Designing a small binder for a DUF1905 domain-containing protein

A phenylalanine on a helix offers an aromatic landmark beside a strand of our target, a DUF1905 domain-containing protein from candidate division NC10. The starting 70-residue binder lays its fourth strand along that strand and its helix against the phenylalanine. Every structure and binding verdict here comes from computation, with nothing measured experimentally.

Target: MNMDKPPSLEGTITTVKGKGATMTMHFISGAFHPGLNTTVRRGLEWFQKGLLPGDTLTLCVCPRRDDHTPIGEAKVAFVMAARIETIPNELMAYEHEPSCRTKEGLLDAMRKVLGDVRPDEVVTVIGFERE

Starting binder: MRIWRARSGGYRLELSRKDRDVYVLAVYFPDGSSVKVIFMDLSPEEVRELARRIARRLGLDDLEWVEEEE

Predicted complex (target, then binder):
């Protein structure tokens, strides 16, 4: 992919009028809490996309690389950048993946996929309300 | 407490340092509504970069940020 030659995208300079944009978020599992859910994403990519409270997420369950099923929409309730070790504990309870509802479990899960993950690593915590 | 403010296109943005390790960016939309995002334990440079990215998503490149002491 050549990132040095983006097409001329006059449509992409169309700012969101008022609140809200729609972005797709991918999950391995489709089990979600009623009401508020949180997810923790490595780094600041979602911030760099400009995600804001009030935006809409299309939730897509992708248990395999070629299996993508949109399952509905959710409203972003909050967006927070933090280091893993400083995430407020009450937000961890809303993590949709049961094994990630503790910081230790989150670190274990991330290490299995990414390897070298430290407790002081920066993440984006995203709260979203479904159904 | 320091506050950085910018205005453009009917938007108003305020970046506030709430604690030595906590920043909040408030975005005021032209329709009068607002939202906030929180940055914990990030460097001032990281916070400024993220605020710039949010502004860019809103079509607000090249904002002039004015620092104020409060």
């Amino acid at each position: 992919m050549n990132m040095d030659k983006p097409p001329s995208l006059e449509g992409t300079i169309t700012t969101v009028k008022g609140k809200g944009a729609t972005m797709t978020m991918h999950f391995i599992s489709g089990a979600f809490h009623p009401g508020l859910n949180t997810t923790v994403r490595r780094g600041l990519e979602w911030f760099q996309k400009g995600l804001l409270p009030g935006d809409t997420l299309t939730l897509c369950v992708c248990p395999r690389r070629d299996d993508h099923t949109p399952i509905g929409e959710a409203k972003v309730a909050f967006v927070m950048a933090a280091r893993i070790e400083t995430i407020p504990n009450e937000l961890m309870a809303y993590e949709h993946e049961p094994s990630c509802r503790t910081k230790e479990g989150l670190l274990d899960a991330m290490r299995k996929v990414l390897g070298d993950v430290r407790p002081d690593e920066v993440v984006t915590v995203i709260g979203f309300e479904r159904e | 407490m320091r506050i950085w403010r910018a205005r453009s296109g009917g938007y108003r943005l305020e970046l506030s340092r709430k604690d030595r390790d906590v920043y909040v960016l408030a975005v005021y939309f032209p329709d009068g509504s607002s939202v906030k995002v929180i940055f914990m334990d990030l460097s001032p440079e990281e916070v400024r970069e993220l605020a710039r990215r949010i502004a860019r998503r809103l079509g607000l490149d090249d904002l002039e940020w004015v620092e104020e002491e409060e």

Each variant is compared with the reference, the best design so far. Changed positions belong to the binder, and the residues they touch belong to the target.

1. Problem: What follows from Y to R at position 11, I to V at 38, D to E at 41 and I to L at 54? Y11 has no steady contact, I38 pairs its backbone with V79 and A81, D41 hydrogen-bonds to R83 and T86, and I54 touches F47 and L52. Solution: Predicted binding is greatly reduced. No reliable pose emerges, and no single change can be blamed.

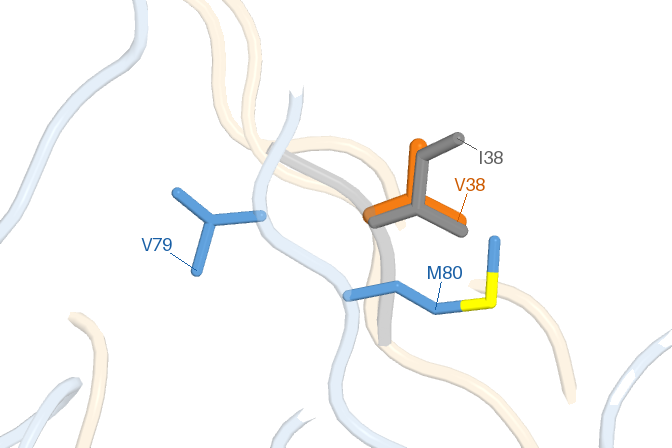
I to V at 38, overlaid on the earlier pose near V79 and M80, with old side chains gray, new ones orange and target residues blue. Here and below, any dashes link polar atoms that lie close in one sampled model; the text follows the consensus of the predictions, so the two can differ.

2. Problem: What does R to S at helix position 53 do? R53 rests against Q48. Solution: Predicted affinity increases, and this becomes the reference. S53 only grazes F47 and Q48, so shedding a long, flexible, charged side chain may be the benefit.

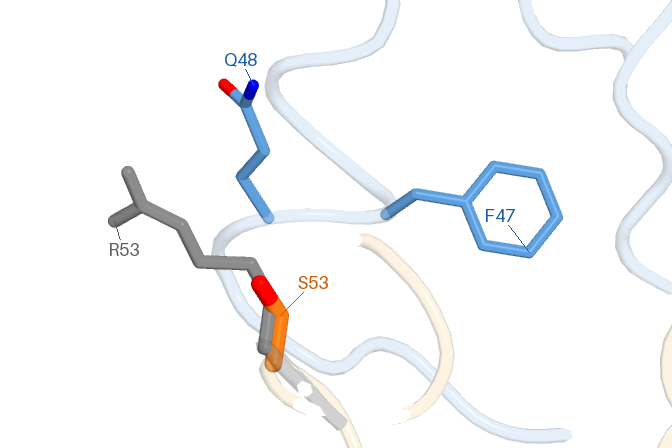
R to S at 53, with F47 and Q48.

3. Problem: How do L to N at position 42 and R to H at 57 fare? Loop residue L42 touches A81 and V122, while helix residue R57 hydrogen-bonds to G50's backbone and salt-bridges D55. Solution: The modelled interaction gets much weaker. The pose is uncertain, and losing either nonpolar packing or arginine's reach and charge could contribute.

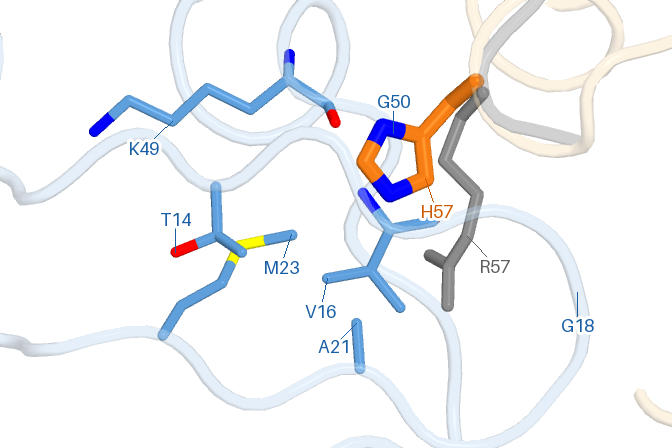
R to H at 57, overlaid on the earlier pose near V16, G18 and G50.

4. Problem: Does K to R at position 36 matter? K36, on the fourth strand, brushes P53. Solution: Predicted binding is essentially unchanged, so K36 stays. Arginine keeps the charge and the marginal contact.

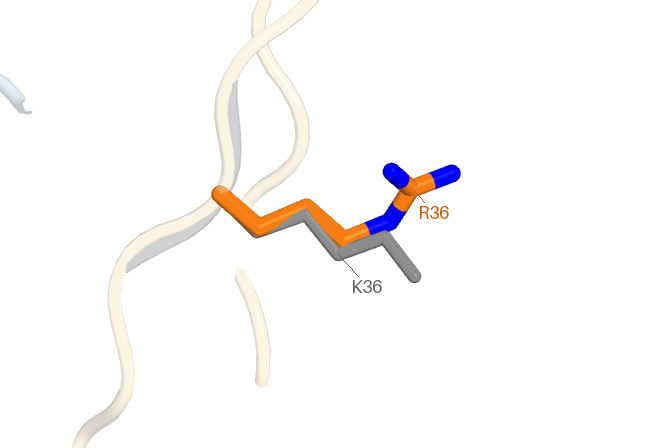
K to R at 36, with the old binder overlaid on the new pose.

5. Problem: What about D to Q at loop position 41? D41 hydrogen-bonds to T86 and R83's backbone. Solution: Predicted affinity decreases. Q41 keeps the backbone bond but loses the one to T86. A short, acidic side chain probably fits better beside positive R83.

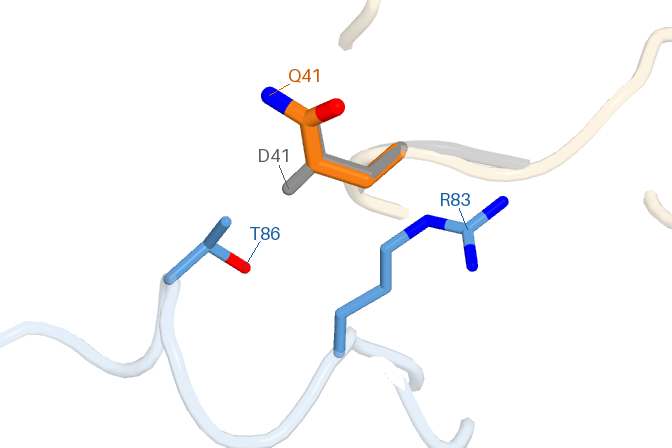
D to Q at 41, with R83 and T86.

6. Problem: What comes of M to L at position 40, E to T at 46, R to A at 48 and L to P at 50? Strand residue M40 touches M80 and A82 and pairs with A81. In the helix, E46 grazes R83, R48 lacks steady contacts, and L50 touches L44 and F47. Solution: Predicted binding is improved, and all four carry forward. L40 keeps the pairing and meets A82, T86 and P88, T46 brushes L44, and P50 retains leucine's partners. Better nonpolar fit is plausible, but credit cannot be divided.

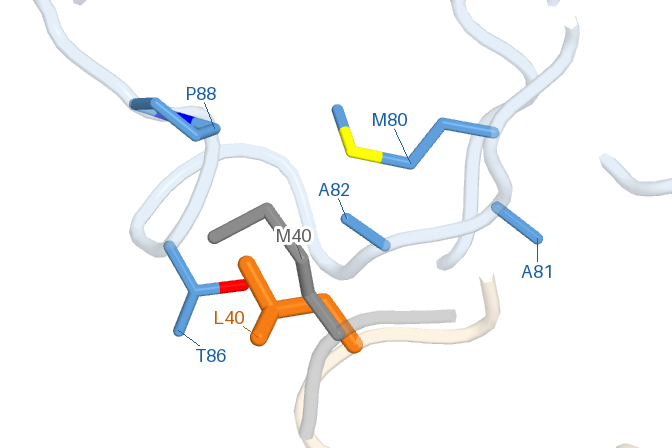
M to L at 40, with M80, A81, A82, T86 and P88.

7. Problem: What happens with L to P at position 15 and V to S at 35? Both lie in strands, L15 without steady contacts and V35 against L52 and P53. Solution: Predicted affinity falls sharply. S35 trades packing for a hydrogen bond to P53's backbone. That exchange may be costly, and proline may also disturb the binder's sheet.

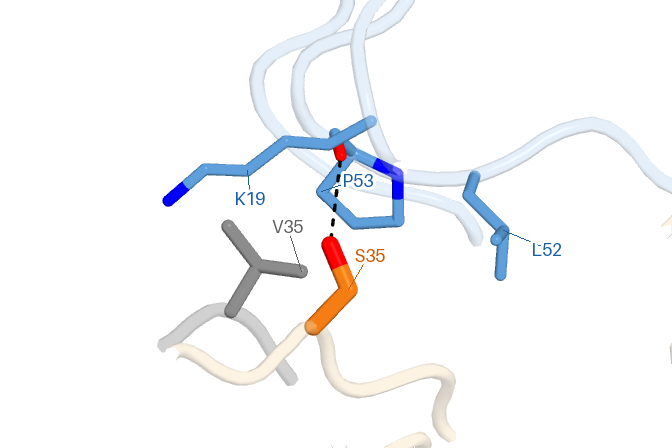
V to S at 35, with K19, L52 and P53.

8. Problem: How does F to W at position 39 fare? Strand residue F39 lies against F47 and A81. Solution: Predicted binding is strongly reduced. W39 keeps both partners, but binder V35 loses L52. The larger ring may unsettle the strand, though the contacts hardly explain so large a drop.

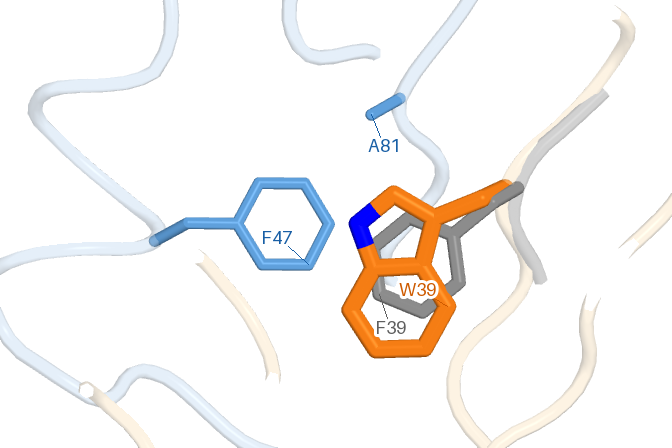
F to W at 39, with F47 and A81.

9. Problem: What follows from D to R at position 31, A to L at 48 and 51, and L to I at 58? Loop residue D31 salt-bridges K19, neither alanine makes steady contact, and L58 grazes V16, K17 and G18. Solution: The modelled interaction weakens greatly. The pose shifts, and none of the new residues holds a contact. Reversing the charge beside K19 is one untested explanation.

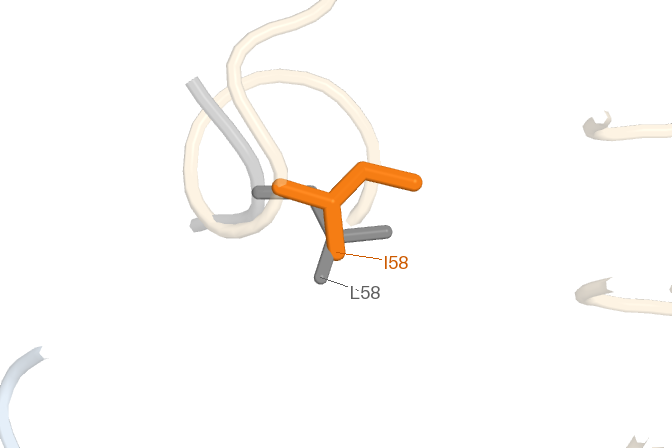
L to I at 58, with the old binder overlaid on the new pose.

10. Problem: What do F to T at position 29 and S to N at 33 do? On neighboring strands, F29 touches G18 and K19, and S33 hydrogen-bonds to K19. Solution: Predicted affinity decreases. The binder shifts, both new residues lie near T14, and binder D31 loses its salt bridge. Releasing K19 probably matters.

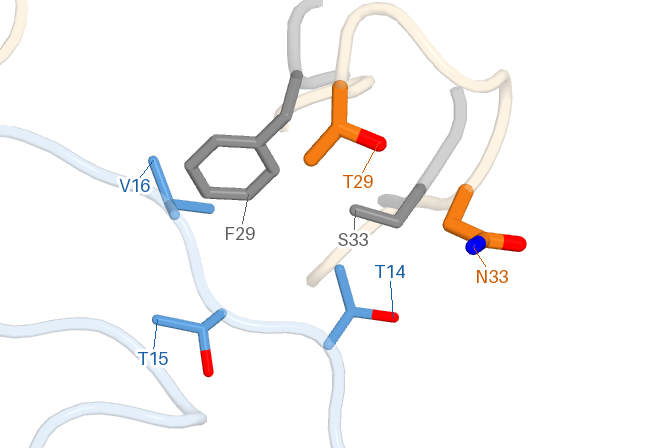
F to T at 29 and S to N at 33, with T14, T15 and V16 and the old binder overlaid on the new pose.

11. Problem: What about L to W at position 15, V to Y at 35 and 37, and I to L at 38? L15 lacks steady contacts, V35 touches L52 and P53, V37 touches F47 and V79, and I38 pairs with V79 and A81. Solution: Predicted binding is reduced by a wide margin. In a shifted pose, W15 reaches D4, P6 and P7 and the tyrosines hydrogen-bond to the target backbone, but L38 no longer pairs with V79. Added bulk may push the strands out of alignment.

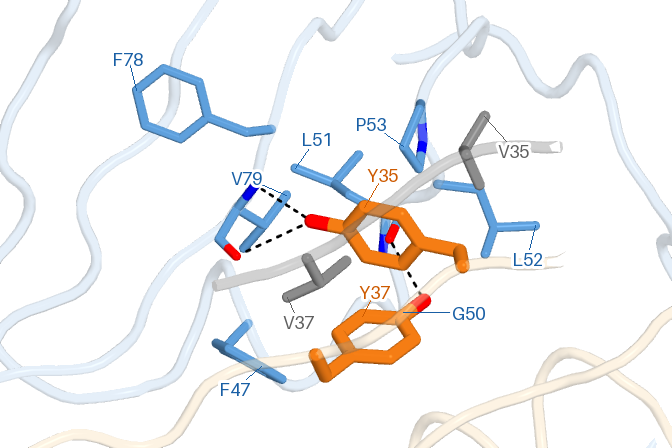
V to Y at 35 and 37, with F47, L51, L52, P53 and V79.

12. Problem: Does V to I at position 66 matter? V66, on the last strand, has no steady target contact. Solution: Predicted affinity holds about level, and V66 stays. I66 likewise remains outside the interface.

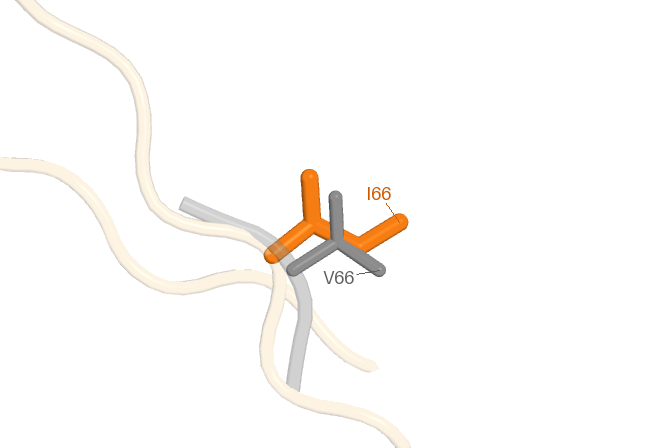
V to I at 66.

13. Problem: What comes of G to N at loop position 9 and A to V at helix position 51? Neither original residue steadily touches the target. Solution: The modelled interaction gets stronger, making this the reference. Neither new residue makes steady contact, but binder R57 gains packing and a backbone hydrogen bond with K17. The effect seems indirect and cannot be assigned to either change.

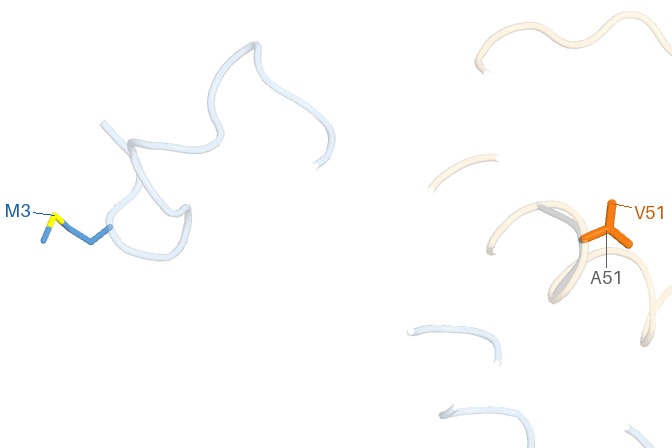
A to V at 51, with target M3.

14. Problem: What does L to N at position 42 do alone? L42 now touches A81, A82 and V122. Solution: Predicted binding is reduced. N42 holds no steady contact, and binder D41 loses its backbone bond to R83. A polar amide seems poorly suited to this nonpolar patch.

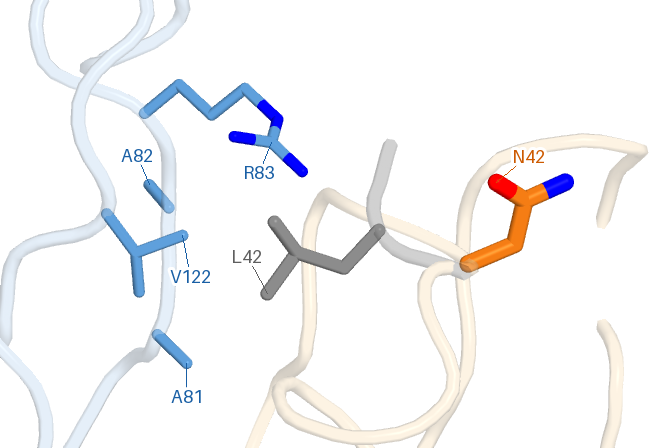
L to N at 42, with A81, A82, R83 and V122.

15. Problem: How does V to N at position 35 fare? V35 rests on P53. Solution: Predicted affinity drops steeply. N35 still touches P53 and hydrogen-bonds to its backbone, while binder R57 loses contacts with K17. Together with the serine and tyrosine variants, this suggests a preference for a compact, nonpolar strand residue.

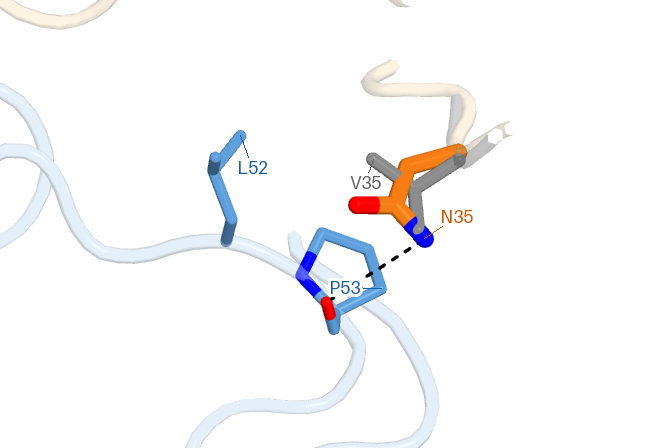
V to N at 35, with L52 and P53.

16. Problem: What about S to K at position 8? S8, on the first strand, lacks steady contacts. Solution: Predicted binding is about the same, so S8 stays. K8 also finds no partner, although binder I54 regains F47.

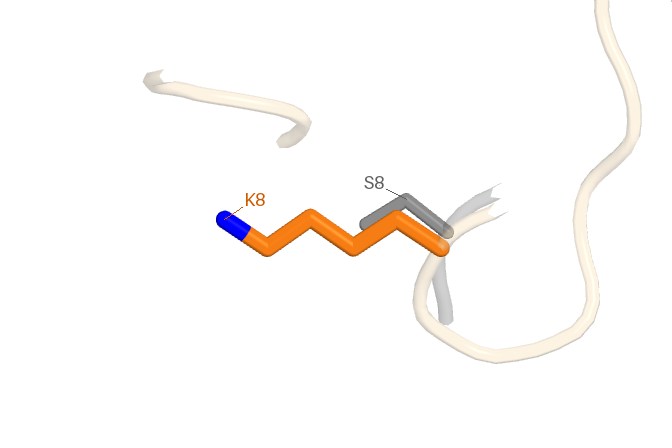
S to K at 8.

17. Problem: What does I to M at helix position 54 do? I54 lies against L52. Solution: The modelled interaction gets weaker. M54 touches F47 and G50 as well as L52, so the contacts do not explain the loss. Isoleucine's branched shape may simply fit better.

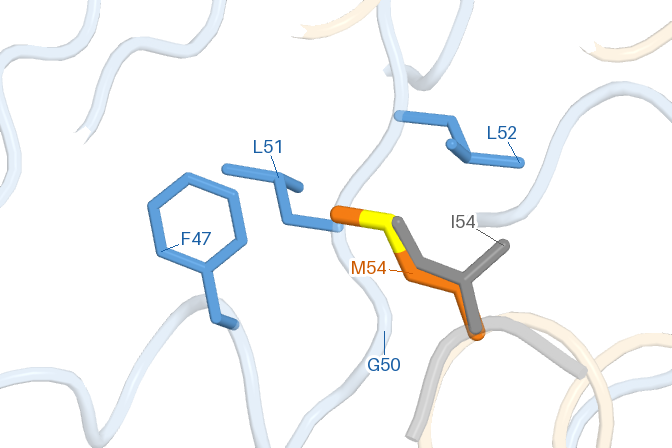
I to M at 54, with F47, G50, L51 and L52.

The best design is variant 13, which also carries the changes from variants 2 and 6. Its predicted binding is greatly improved over the start, and its interface is modelled with confidence.

Final binder: MRIWRARSNGYRLELSRKDRDVYVLAVYFPDGSSVKVIFLDLSPETVAEPVRSIARRLGLDDLEWVEEEE

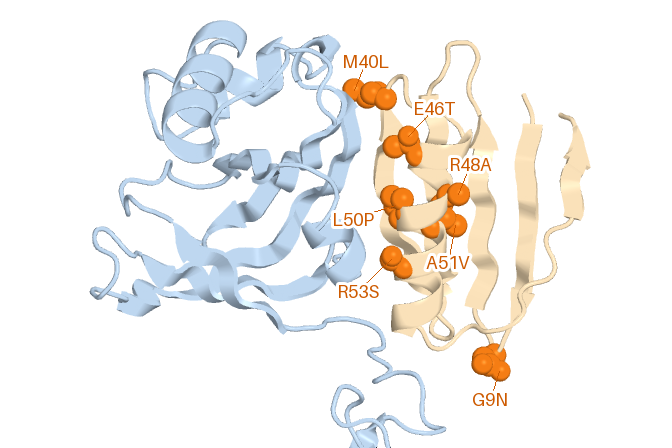
The final complex, with target pale blue, binder pale orange and changed side chains as orange spheres.

The predictions favor a binder strand that pairs with target V79 and A81 through the backbones of I38 and L40. Around it, they favor nonpolar binder side chains: V35 on P53, V37, F39 and P50 on F47, L42 on A81, A82 and V122, and I54 on L52. At the edges, the best design places acidic D41 beside target R83, a small serine beside Q48, and F29, D31 and S33 around K19. Its long, positive R57 reaches target D55 and the K17 loop, though this position is never changed alone.

The predictions disfavor asparagine at binder positions 35 and 42, tryptophan at 39, glutamine at 41 and methionine at 54. They also caution against grouped changes that release target K19 or crowd the paired strand, even when new hydrogen bonds appear.